Mutational analysis of a nanobody designed against a DUF488 protein

The target was a DUF488 domain-containing protein from Microbacterium.

Target sequence: MIGIGYEGLSGDQLVASLKAEGIEVLVDVRLTPLSRKPGLSKRALSAALTAAGIRYVHDRRLGNPKENRSAYADAASEDGVAARARYRELISGGEGADAVRELAALAEEHAVAVLCFEADQTHCHREQVIAAVKEVVTSVLV

Starting nanobody sequence, numbered sequentially along the chain: QVQLQESGGGLVQAGGSLRLSCAASGNTRSLRIIGWYRQAPGKEREFVAAILGPDDTIYADSVKGRFTISRDNAKNTVYLQMNSLKPEDTAVYYCASVFKDYWGQGTQVTVSS

Computed backbone of the complex, before any changes:
Amino acid sequence: MIGIGYEGLSGDQLVASLKAEGIEVLVDVRLTPLSRKPGLSKRALSAALTAAGIRYVHDRRLGNPKENRSAYADAASEDGVAARARYRELISGGEGADAVRELAALAEEHAVAVLCFEADQTHCHREQVIAAVKEVVTSVLV
Amino acid sequence: QVQLQESGGGLVQAGGSLRLSCAASGNTRSLRIIGWYRQAPGKEREFVAAILGPDDTIYADSVKGRFTISRDNAKNTVYLQMNSLKPEDTAVYYCASVFKDYWGQGTQVTVSS
Repeated sequence: MIGIGYEGLSGDQLVASLKAEGIEVLVDVRLTPLSRKPGLSKRALSAALTAAGIRYVHDRRLGNPKENRSAYADAASEDGVAARARYRELISGGEGADAVRELAALAEEHAVAVLCFEADQTHCHREQVIAAVKEVVTSVLV
Repeated sequence: QVQLQESGGGLVQAGGSLRLSCAASGNTRSLRIIGWYRQAPGKEREFVAAILGPDDTIYADSVKGRFTISRDNAKNTVYLQMNSLKPEDTAVYYCASVFKDYWGQGTQVTVSS
């Protein structure tokens, strides 16, 4: 399972990258999948991926609230640490935890990529989504 | 349906090496994530290592640098190479597809001092 950001990519470049990686399912973790770039809104992206034989899934339960996003730019700041802690708690219970388990099950069967905007994964909540899926694997204790 | 079978366990002296194999049969296309787990007598089962993709592996801290997980897709087999074995590595080792709840029967590894 990999992360991918569309920052600096066209819709065609994104699809080409996913095909080159052999991705079968793209999971869009944007809270609101809107973009001013052609082909990167939910509807346009879904159509382009379907034409390329890639399944598109939008999972709003894994979205990062708008007010929580800007602090991700500086991971070492107090605000950056706090924002990451808020997001981690958000996906640790309820619908967020359900979404993580469903994503993990999907990744067991398919080549999955997790999509958000930022090219740098350390500036995006998708890094924490990927880490949470790995936690499910490592936390299987009897 | 999938079946997992471990092999390669045995008795080895401390500092020695073993290679465990996890052979998968049935519909193996759904087995992208395979892990190794171990259980010592009187202890809870614990995570050892997992392979999630060609370059995507995870190790427990206690085995990093000593154990290597690898996969041969042509043989539908996952390997655990265990080097520099210690007495505390003594356990029954299981391979598993955890999300599908498929578990092997286990293979005993005994490391003598």

All structures and binding outcomes described here were computed, and none was measured experimentally.

Step 1. The mutation I33V shortened a CDR1 residue of the nanobody that lay against target A107, E108 and V137. The variant came out behind the starting design in the prediction and was dropped. It could not be placed reliably on the target, so the idea that the missing methyl group had filled useful space remained an inference.

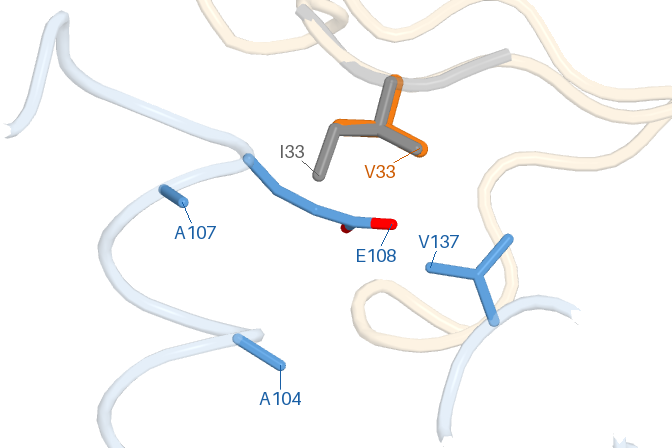
I33V near target A104, A107, E108 and V137, with the old side chain in gray, the new one in orange and target residues in blue. Dashes in these pictures mark polar contacts in a single prediction; some don't hold up in repeat predictions, and the text doesn't count them.

Step 2. D56S replaced a CDR2 aspartate that formed a salt bridge with target K134. It underperformed in silico, and the starting sequence remained the working design. The modelled complex was too uncertain to interpret, although the charge pair may have helped to position this early design.

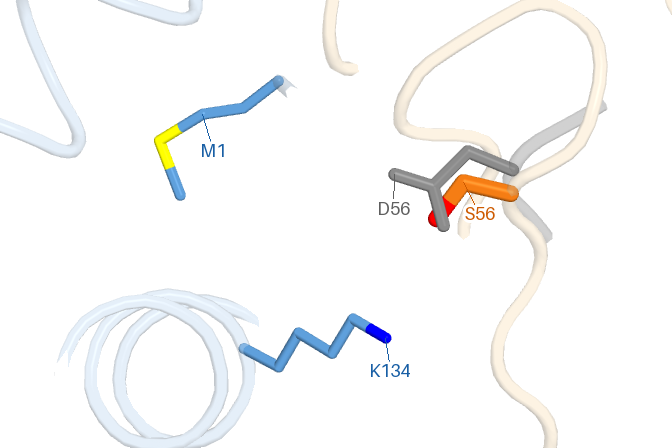
D56S with target M1 and K134.

Step 3. In CDR3, S97A removed the hydroxyl of a serine that hydrogen-bonded to target E108. The variant came out far ahead in the prediction and became the working design. A97 rested against E108, and the backbones of binder V98 and F99 gained hydrogen bonds to that glutamate. Binder R32 lost its packing against target E108 and its bond to the H110 backbone. The small nonpolar side chain probably let the glutamate's carboxylate settle against the CDR3 main chain, a better partner than the serine had been.

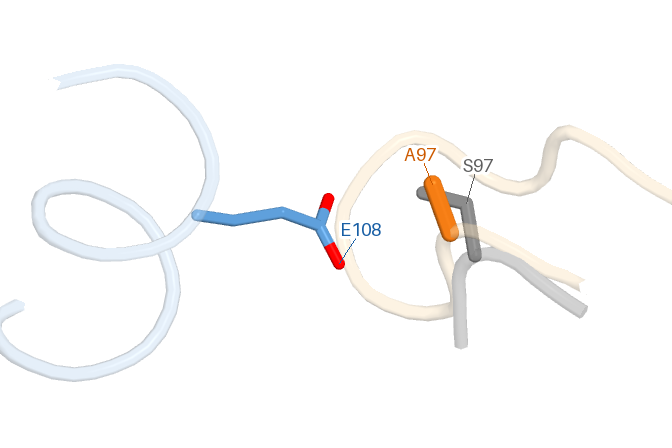
S97A beside target E108.

Step 4. A50Y put a large aromatic residue at a CDR2 position where alanine only grazed target V137. It was expected to reduce affinity sharply and was not kept. Y50 contacted V137 and hydrogen-bonded to target E108, while binder L52 reached target K134 and binder F99 reached target V140. Binder I33, however, lost V137. The ring may have displaced close packing that mattered more than the added contacts.

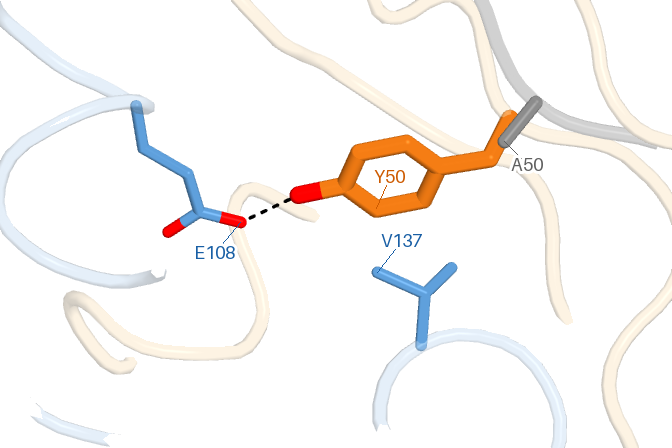
A50Y with target E108 and V137.

Step 5. A50S+I58F+F99L changed CDR2 and CDR3 together. A50 had lain at the edge of target V137, and I58 against target K134 and T138. F99 had covered target A104, A105, E108, V136 and V137, with a backbone hydrogen bond to E108. The combination fell far behind the working design in the prediction and was discarded. No dependable binding geometry emerged, and the loss could not be assigned to any one mutation.

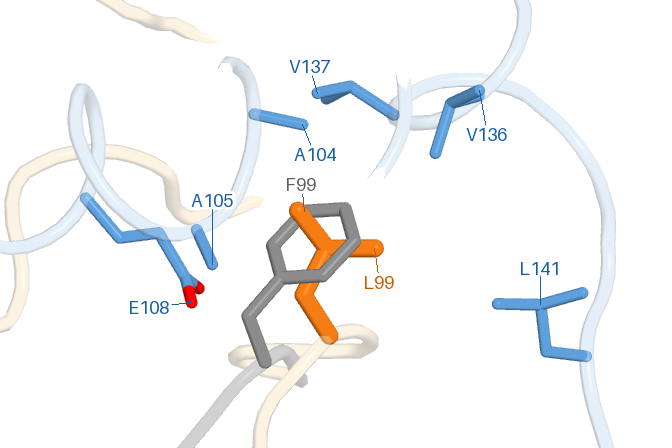
F99L among target A104, A105, E108, V136, V137 and L141.

Step 6. F99N exchanged the same CDR3 phenylalanine, which spanned the target helices bearing A104 and V137, for a small polar residue. It performed about the same in silico, so F99 stayed. N99 made only marginal contact with target E108. Binder A97 and K100 lost contacts at target E108 and E109, whereas binder R32 regained those lost in step 3 and binder V98 reached target A104. These shifts may have balanced out, and the aromatic ring appeared dispensable.

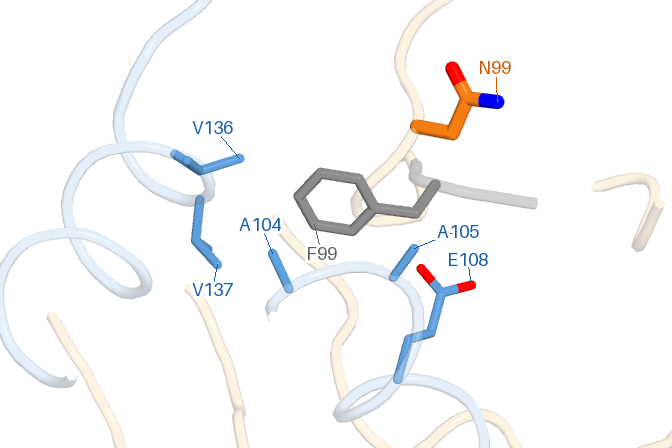
F99N with target A104, A105, E108, V136 and V137.

Step 7. I33V was tried again, now in the presence of A97, with the CDR1 isoleucine still touching target A107, E108 and V137. The variant underperformed by a wide margin in silico and was rejected. V33 retained only E108, against which binder R32 now packed while binder A97 no longer did. Isoleucine's extra carbon probably supplied the reach needed to touch both target helices.

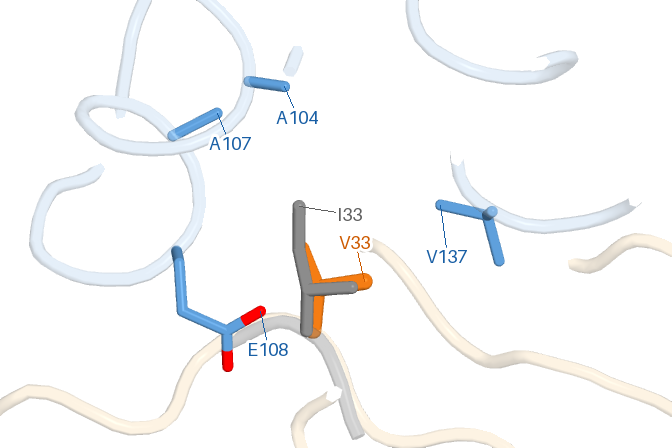
I33V near target A104, A107, E108 and V137.

Step 8. P54F replaced a CDR2 proline that had no consistent contact with the target. The mutation was expected to enhance affinity and joined S97A in the working design. F54 nestled among target M1, I2, I23 and A111. The likely benefit was burial of this nonpolar patch around the target's N-terminus, which widened the interface without costing contacts elsewhere.

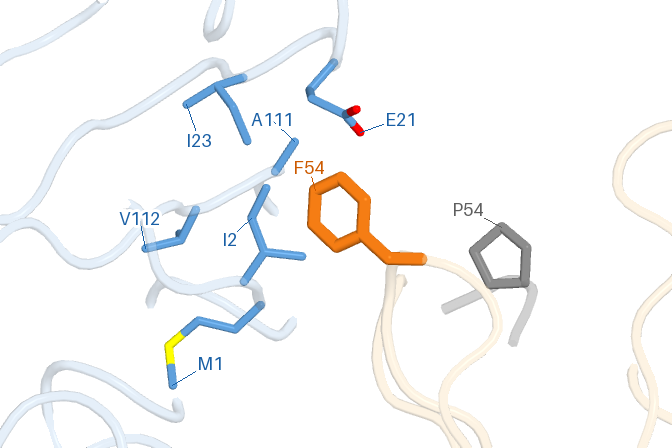
P54F with target M1, I2, E21, I23, A111 and V112, the old binder superimposed on the new pose.

Step 9. A97N restored a polar side chain in CDR3, where alanine sat against target E108. It came out behind in the prediction, and A97 was retained. N97 hydrogen-bonded to E108, but the backbone of binder V98 stopped doing so. Binder I33 also lost target A107, and binder R32 rearranged its bonds to target A107 and E108. Like the original serine, asparagine seemed to compete with the CDR3 backbone for the glutamate.

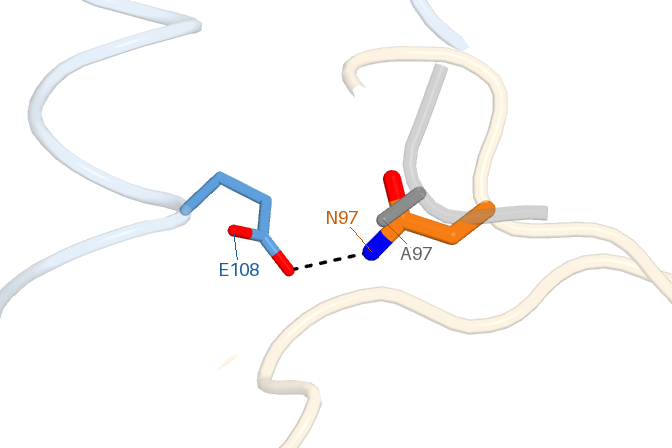
A97N beside target E108.

Step 10. K100M removed the charge from a CDR3 lysine that lay along target E109, formed a salt bridge with it and bonded through its backbone to target E108. Predicted affinity was essentially unchanged, and the mutation was not adopted. M100 preserved everything except the salt bridge, suggesting that this charge pair contributed little.

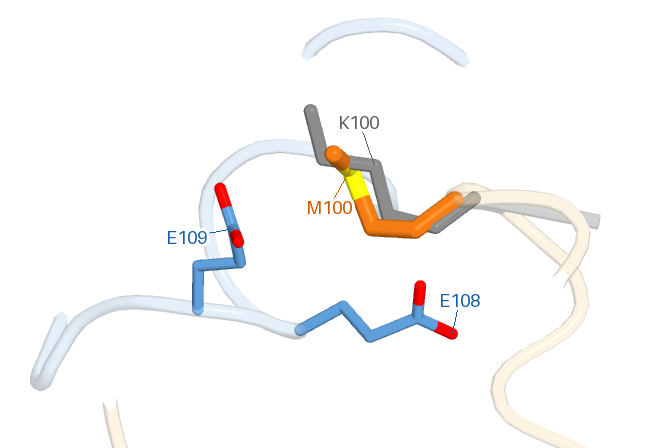
K100M with target E108 and E109.

Step 11. S30R+F54Y+K100T altered each CDR. S30 had brushed target E108 and E109, F54 had occupied the patch around target I2, and K100 had engaged both glutamates. This variant underperformed the working design in silico and was set aside. R30 remained peripheral, and T100 traded the salt bridge for a side-chain hydrogen bond to target E108. Y54 had no lasting contact, perhaps because its hydroxyl was poorly suited to the nonpolar patch. That was a plausible cause of the decline, but it was not tested alone.

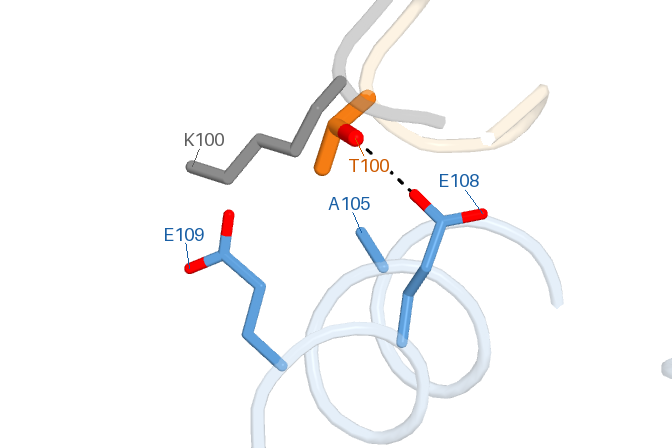
K100T near target A105, E108 and E109.

Step 12. D56N+A97P+F99V changed the CDR2 partner of target K134, the CDR3 alanine against target E108, and the CDR3 ring that stretched from target A104 to V142. The result was roughly level in the prediction, and none of the mutations was carried forward. N56 lost the salt bridge, P97 scarcely met E108, and V99 touched only target A105. Binder Y37 and K100 also lost contacts. New packing of binder L31 and R32 against target E108, and a main-chain bond from binder L52 to target M1, may have compensated. In this setting, unlike step 2, loss of the K134 salt bridge was tolerated.

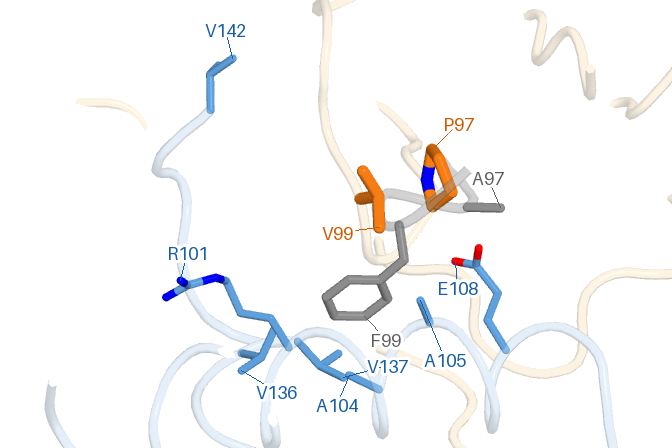
F99V and A97P with target R101, A104, A105, E108, V136, V137 and V142.

Step 13. R29K+F54W+F99H replaced a CDR1 arginine lying against target E109, the CDR2 phenylalanine on the N-terminal patch and the CDR3 phenylalanine across the target helices. A large reduction in affinity was predicted, leaving the working design as it was. Neither K29 nor W54 held a stable contact, and H99 only skimmed target A105, E108 and V142. Binder A97 and K100 lost contacts, although binder R32 and V98 gained some. Tryptophan may have been too bulky for the patch, but the individual effects could not be separated.

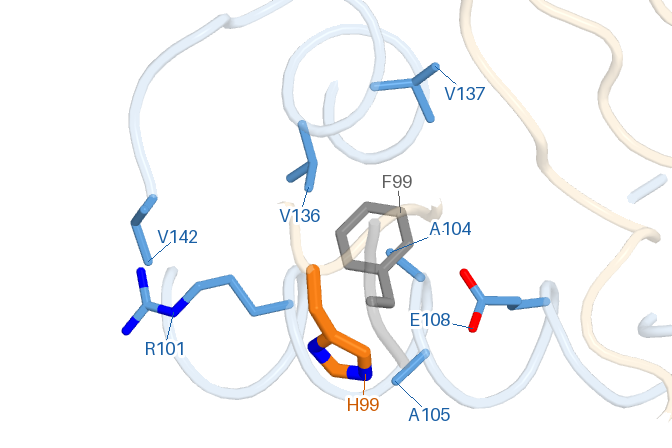
F99H among target R101, A104, A105, E108, V136, V137 and V142.

Step 14. L31S substituted a CDR1 leucine that made only glancing contact with target E108 and E109. The variant was on a par with the working design in silico and was not retained. S31 still lightly touched E108, consistent with a rim position whose side chain mattered little.

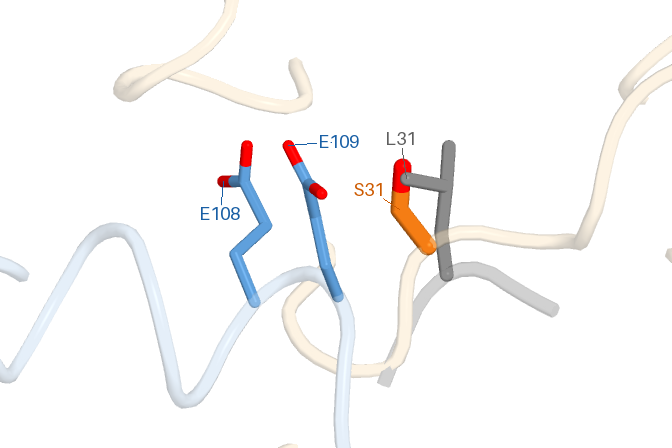
L31S beside target E108 and E109.

Step 15. R32T shortened a CDR1 residue that extended over target E109, H110 and A111 and shared a main-chain hydrogen bond with target E108. It was expected to reduce affinity, so R32 stayed. T32 kept that bond and added one to the backbone of target A107, while binder V98 reached target V140. These gains apparently did not replace the surface covered by the long arginine side chain.

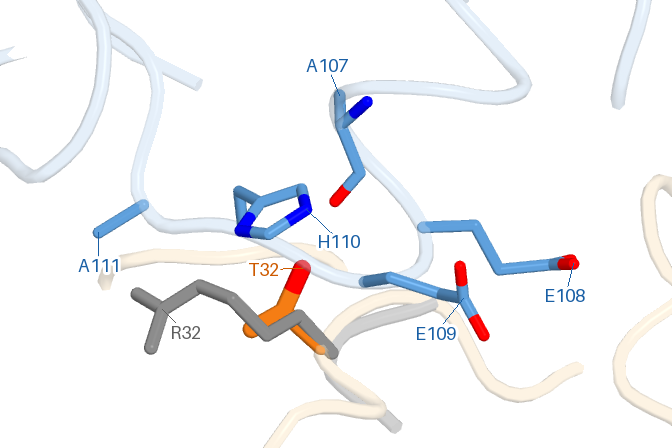
R32T with target A107, E108, E109, H110 and A111.

Step 16. L52F+F99V+K100H enlarged a CDR2 leucine that hardly reached target K134, trimmed the CDR3 ring spanning the target helices and replaced the lysine paired with target E109. The combination outperformed the working design in silico and took its place. F52 lay against target K134 and V137. V99 kept target A104, A105 and E108, and H100 contacted target A105 and E109 while hydrogen-bonding to E108. Both retained their backbone bonds to E108. Elsewhere, binder G53 formed a main-chain bond with target M1, binder V98 reached target V137 and framework R45 met target V142. Better packing on both loops may have contributed, but no mutation was isolated.

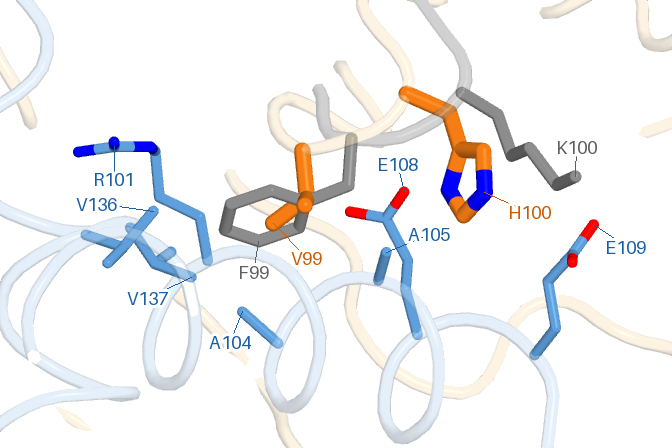
F99V and K100H with target R101, A104, A105, E108, E109, V136 and V137.

Step 17. V98Y enlarged a CDR3 valine that touched target V137 and V140 and bonded through its backbone to target E108. The prediction showed no clear difference, and V98 was kept. Y98 maintained the bond and the V140 contact while exchanging V137 for target V136. Binder R45, G53 and W103 lost their respective contacts with target V142, M1 and V140, possibly offsetting any benefit from the larger side chain.

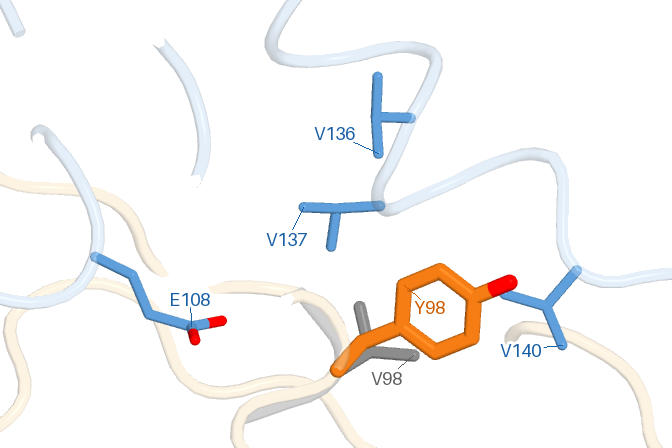
V98Y near target E108, V136, V137 and V140.

Step 18. F52Y added a hydroxyl to the CDR2 ring resting against target K134 and V137. It came out behind in the prediction and was dropped. Y52 contacted target M1, I130, V133 and K134, bonded to the I130 backbone and took over the main-chain bond to M1 from binder G53. Binder I33 gained a main-chain bond to target E108. The ring left target V137, however, and binder R45 left target V142. That shift, or the cost of burying a hydroxyl, may have outweighed the new interactions.

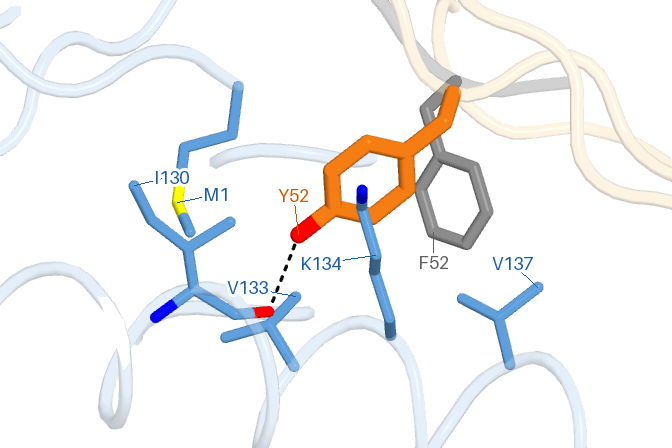
F52Y with target M1, I130, V133, K134 and V137.

The best design overall was that of step 16, carrying L52F+P54F+S97A+F99V+K100H. It came out far ahead of the starting nanobody in the prediction, and its interface was modelled with confidence.

Final nanobody sequence: QVQLQESGGGLVQAGGSLRLSCAASGNTRSLRIIGWYRQAPGKEREFVAAIFGFDDTIYADSVKGRFTISRDNAKNTVYLQMNSLKPEDTAVYYCAAVVHDYWGQGTQVTVSS

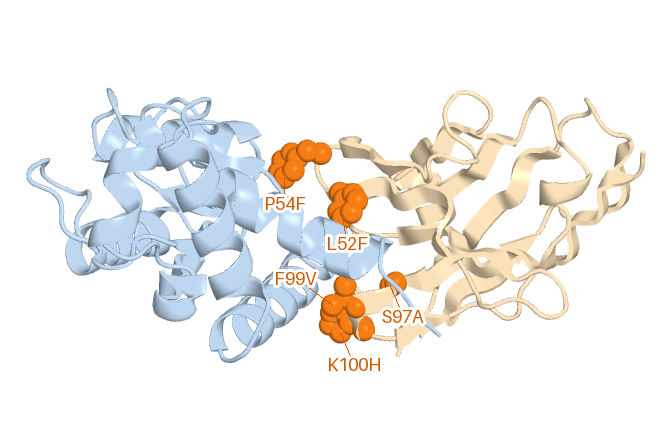
The final complex, with the target in pale blue, the nanobody in pale orange and side chains that differ from the start as orange spheres.

Taken together, the predictions favored a binder that held target E108 with the backbone of CDR3 residues 98 to 100, next to a small nonpolar alanine at 97. In CDR1 they favored isoleucine at 33, bridging target A107 and V137, and a long arginine at 32 over target E109 to A111. In CDR2 they preferred phenylalanine at 54 for target M1, I2 and I23, and phenylalanine over tyrosine at 52 for target K134 and V137. Binder D56 and I58 also engaged K134, while framework Y37, R45, F47 and W103 lined the target's C-terminal stretch. Binder positions 31, 98, 99 and 100 each tolerated a very different side chain.

The predictions disfavored hydrogen-bonding side chains at 97, shortening to valine at 33 or threonine at 32, tyrosine at 50 or 52 and, in the starting design, serine at 56. Tyrosine and tryptophan at 54 lost the nonpolar patch, although both were tried only alongside other mutations. On this target, an added side-chain hydrogen bond generally did not make up for disturbed nonpolar packing or a lost backbone bond to E108.